Student: An isoleucine on a helix, right beside a lysine, stands out at this site on the fatty acid-binding protein homolog 6-like from Pollicipes pollicipes.

The target sequence is: MAQFAGSYQFVSADNDEALLTAMGLGAMKRKILLNIKPDVDISVDGDHWTLSTVSAIHTNKREFDLGQPHQFTRPDGKAVTGMVTKEGNKLLETQKHEQGVSLEITREFIDSQMVITRKIGEVVSVSVHERK

The starting nanobody is: EVQLQASGGGFVQPGGSLRLSCAASGSTRLRGLMGWFRQAPGKEREFVSAIDINDPDFSYYADSVKGRFTISRDNSKNTVYLQMNSLRAEDTATYYCAPLGARLRPKRYDYWGQGTQVTVSS

How do they meet?

Tutor: Every structure and binding effect here is computed, and none is measured. Your isoleucine is target I32, which lies against binder F58, Y60 and L100, while target K31 forms a salt bridge with binder D52. The binder's framework residues F37, F47 and W112 cover the target loop at A56 and I57, and CDR3 reaches the nearby strands. Each candidate modifies the incumbent, the best binder so far.

Student: What does D55F+L104V do? D55 in CDR2 grazes target K31, and L104 in CDR3 rests on target V54, S55 and A56.

Tutor: It ranks worse than the start. No reliable pose emerges, so losing a charge near the lysine and shortening the leucine are both only possible causes.

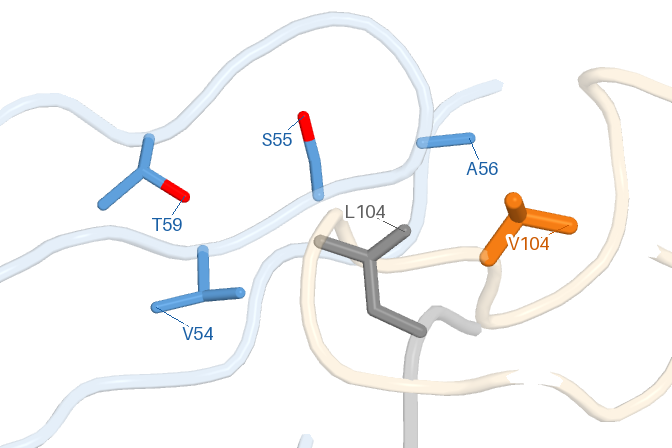
L104V beside target V54, S55 and A56, with the old side chain gray, the new one orange and target residues blue. The close-ups each come from a single predicted structure, whose polar contacts are dashed; the text goes by what most predictions agree on, which may be fewer bonds.

Student: And D55R+S59W? D55 is at the edge of target K31, and S59 in CDR2 brushes target M28.

Tutor: That is predicted to weaken binding greatly. The placement is uncertain, but arginine may repel the lysine, or tryptophan may crowd the helix.

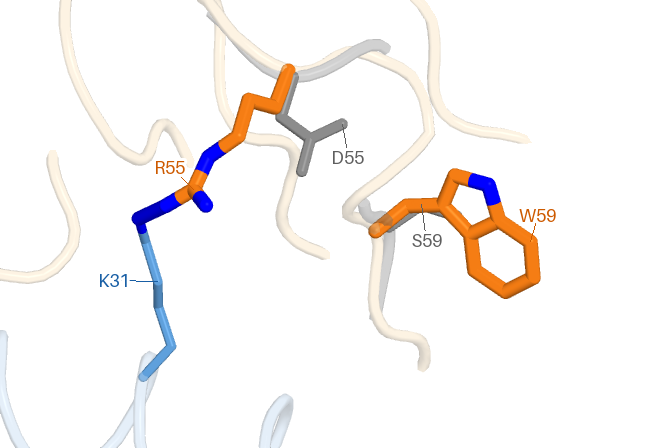
D55R+S59W near target K31.

Student: A50V+F58V also changes CDR2. A50 just reaches target I32, while F58 spans target M28, K31 and I32.

Tutor: The pair is expected to hurt. V50 now presses on target I32, but V58 keeps only target K31. Binder L33, F37 and Y60 also lose their packing on target K31, I57 and M28, respectively. A small branched side chain probably cannot replace a ring lying across the helix.

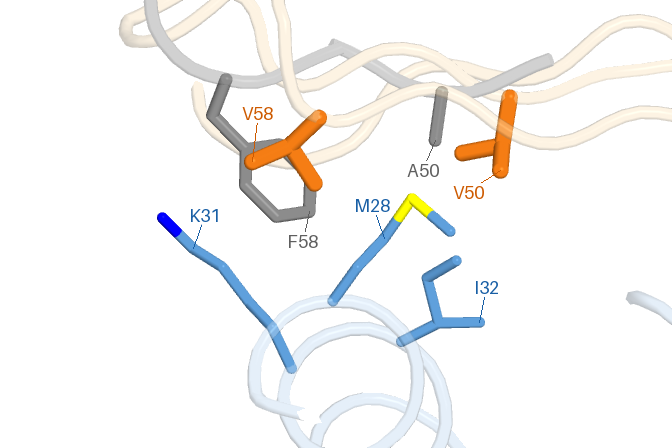
A50V+F58V with target M28, K31 and I32.

Student: What about L100Y+L104D in CDR3? L100 touches target I32, and L104 covers target V54 through A56.

Tutor: It ranks far worse, with no dependable binding geometry. Tyrosine may be too large, and aspartate may pay to shed water beside nonpolar groups.

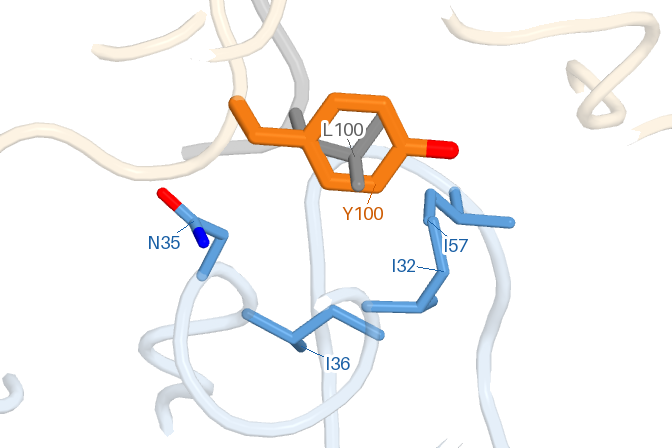
L100Y among target I32, N35, I36 and I57.

Student: L33W+L100D replaces L33 in CDR1, which meets target K31 and N35, and again the leucine on target I32.

Tutor: The prediction is strongly deleterious, and the new contacts are unresolved. A charge against isoleucine is plausibly costly, though the bulky tryptophan could also be responsible.

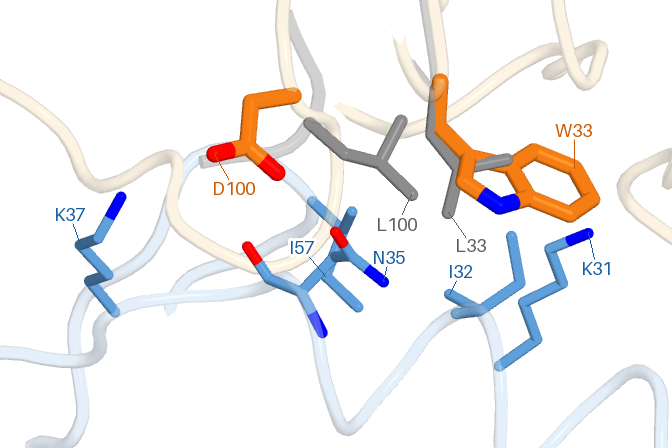
L33W+L100D near target K31, I32 and N35.

Student: How does S59T+L104K fare, with S59 skimming target M28 and L104 on target V54 through A56?

Tutor: It is predicted to be roughly neutral, so the start remains the incumbent. T59 still skims target M28. K104 gives up target A56, keeps V54 and S55, and hydrogen-bonds to target T59. Its hydrocarbon stem seems to stand in for leucine.

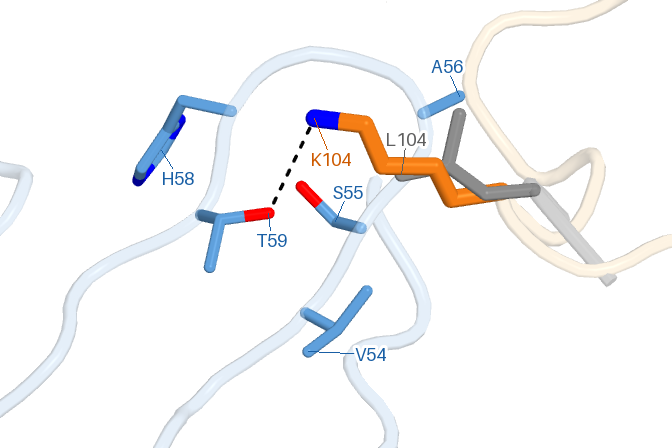
L104K with target V54, S55, A56 and T59.

Student: Consider L104R+R105Y. It changes that same leucine along with R105, which has a salt bridge to target D41.

Tutor: This candidate ranks better and becomes the incumbent. R104 lies on target V54 and hydrogen-bonds to target T59, while Y105 trades the salt bridge for packing on that valine. Covering the strand may be worth more than the ion pair, but neither substitution can be credited alone.

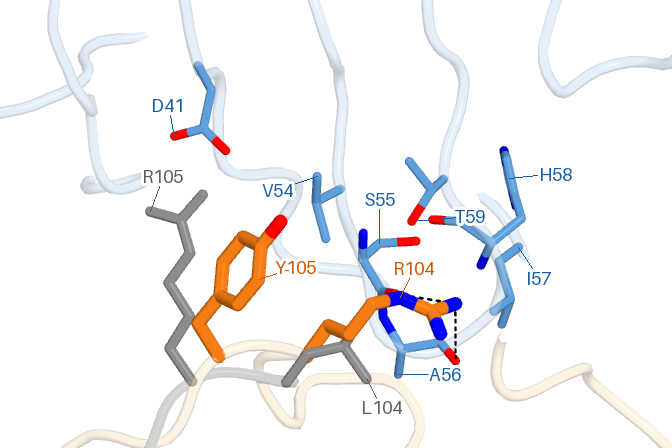
L104R+R105Y with target D41, V54 and T59.

Student: What happens with P99M+L100Q? P99 in CDR3 lightly touches target A56, and L100 sits on target I32.

Tutor: It is expected to hurt badly. The binder cannot be placed with confidence. Proline may shape the loop, and polar glutamine may suit the isoleucine poorly.

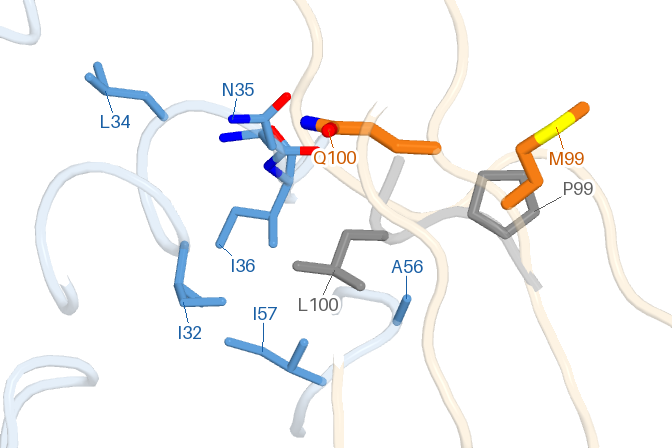
P99M+L100Q near target I32, A56 and I57.

Student: And G101L+R104K? G101 shares a backbone hydrogen bond with target N35, and R104 contacts target V54 and T59.

Tutor: Predicted binding is much weaker, and no pose is trustworthy. Lysine at 104 is tolerated in an earlier candidate, so I suspect leucine lacks room at 101.

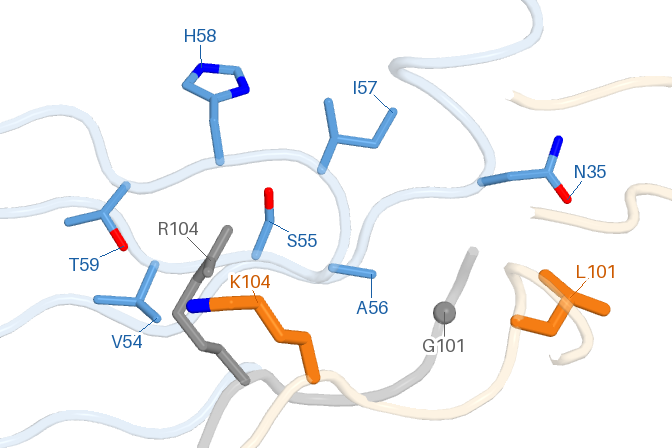
G101L+R104K with target N35, V54 and T59.

Student: L33S+Y105S puts serines where L33 meets target K31 and N35 and where Y105 meets target V54.

Tutor: That ranks far worse than the incumbent. The geometry is unclear, but serine is probably too small to supply the packing at one or both positions.

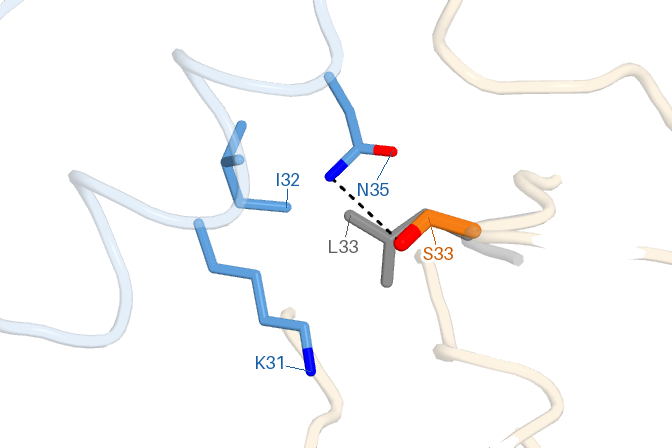
L33S beside target K31, I32 and N35.

Student: What of I53V+G101S? I53 in CDR2 has no consistent target contact, and G101 has its backbone bond to target N35.

Tutor: The pair is predicted to be beneficial, and both substitutions carry forward. S101 keeps that bond and adds packing on target K37. Binder L100 gains target I57, although binder R103 now lies near the like charge of target K37. A small side chain may fill spare room, while V53 could contribute indirectly.

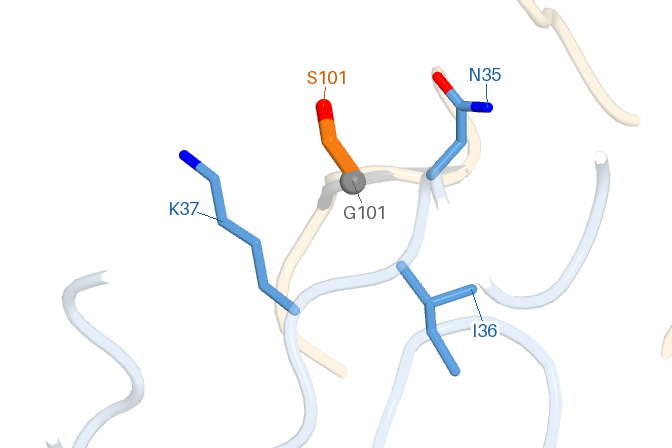
G101S with target N35, I36 and K37.

Student: In F58L+R103L, F58 is the ring on target M28, K31 and I32. R103, near target K37, touches target Q9, bonds to the backbone of target F10 and pairs with target D39.

Tutor: This one is predicted to be highly deleterious, leaving no convincing pose. Leucine cannot reproduce arginine's polar bonds and offers less surface than phenylalanine, so either loss could matter.

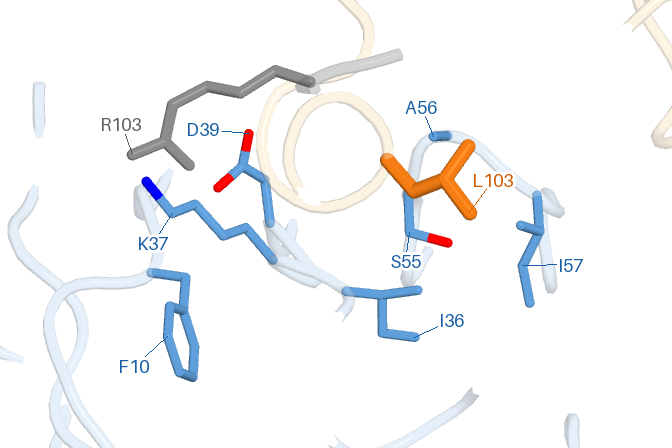
R103L near target F10, K37 and D39.

Student: F58R+R104Y changes that ring too. In the incumbent, R104 lies along target V54 and S55 and bonds to the latter's backbone.

Tutor: It ranks far worse. Without a settled pose, I can only infer that R58 may repel target K31, or that rigid tyrosine cannot follow arginine's path.

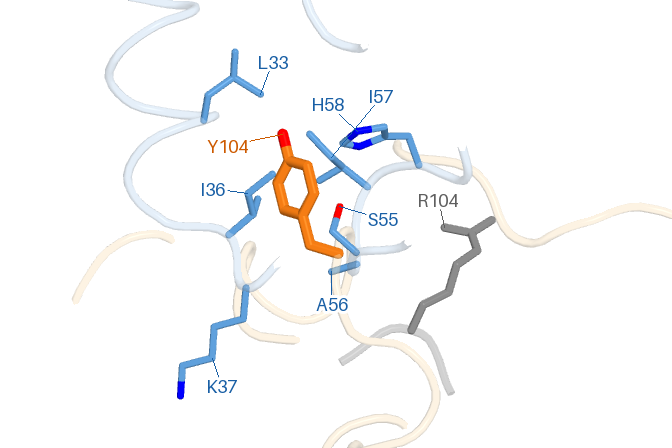
R104Y with target S55, A56, I57 and H58.

Student: R104L+Y105R restores the starting residues, replacing R104 on target V54 and S55 and Y105 on target V54. What follows?

Tutor: The reversal is expected to hurt. R105 regains the salt bridge to target D41 and touches target V54, but L104 meets only target A56, with no hydrogen bond. Again, the ion pair seems not to make up for a poorer hold on the strand.

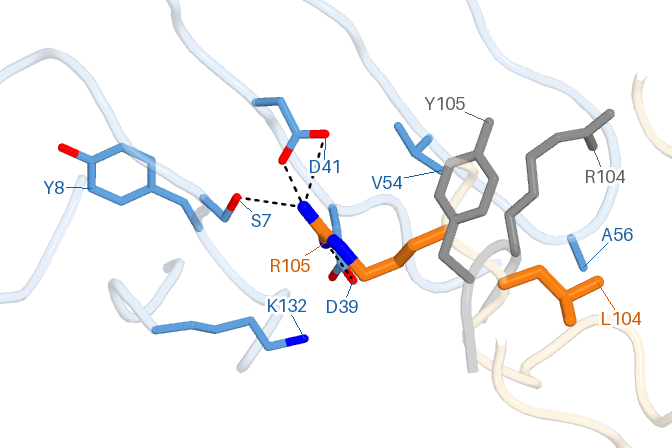
R104L+Y105R with target D41, V54 and A56.

Student: How about P99A+R104V? P99 grazes target A56, and R104 holds target V54 and S55.

Tutor: It is predicted to weaken binding sharply, and the arrangement is uncertain. Valine lacks arginine's reach and polar tip, and losing proline may loosen CDR3.

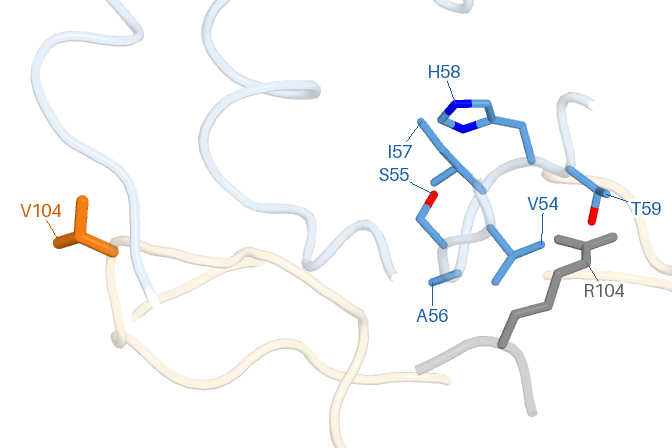
R104V near target V54, S55 and T59.

Student: And Y109D+D110N? Neither CDR3 residue has a lasting contact with the target.

Tutor: It ranks better and takes over as the incumbent. Neither new residue steadily touches the target, so their contacts do not explain the gain.

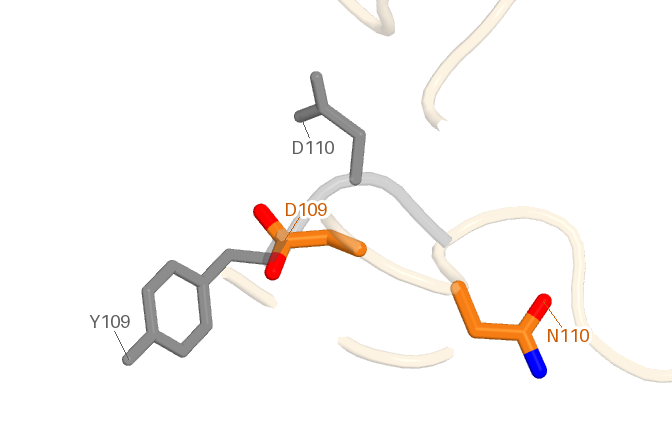
Y109D+D110N, with no target residue close enough to be drawn.

Student: Which design stands best overall?

Tutor: The one carrying I53V+G101S+L104R+R105Y+Y109D+D110N, which ranks far better than the start and has a confidently predicted interface.

Its sequence is: EVQLQASGGGFVQPGGSLRLSCAASGSTRLRGLMGWFRQAPGKEREFVSAIDVNDPDFSYYADSVKGRFTISRDNSKNTVYLQMNSLRAEDTATYYCAPLSARRYPKRDNYWGQGTQVTVSS

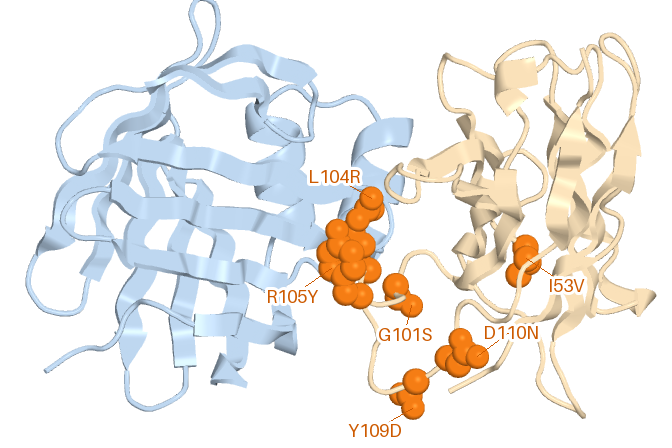
The final complex, with the target pale blue, the binder pale orange and side chains that differ from the start as orange spheres.

Student: So what does this target want from a binder?

Tutor: The predictions favor nonpolar cover for the target's helical patch around I32 and its loop at A56 and I57. Binder L33, F58, Y60 and L100 serve the first, and F37, F47 and W112 the second. Complementary charges flank them: in the final model, binder D52 and D55 pair with target K31, and binder R103 with target D39.

They also favor a small residue at binder 101, where serine rests on target K37, though its backbone bond to target N35 is absent from the final model. At binder 104 they prefer a long side chain with a hydrogen-bonding tip. Arginine, introduced together with Y105, ends up along target V54, S55 and H58, bonding to target T59 and the backbone of target S55 and A56.

Because substitutions come in pairs, warnings about single positions are inferences. Still, the predictions disfavor candidates that replace binder L33, F58, P99 or R103, make position 100 polar, put a bulky residue at 101, or shorten 104 to valine or aspartate.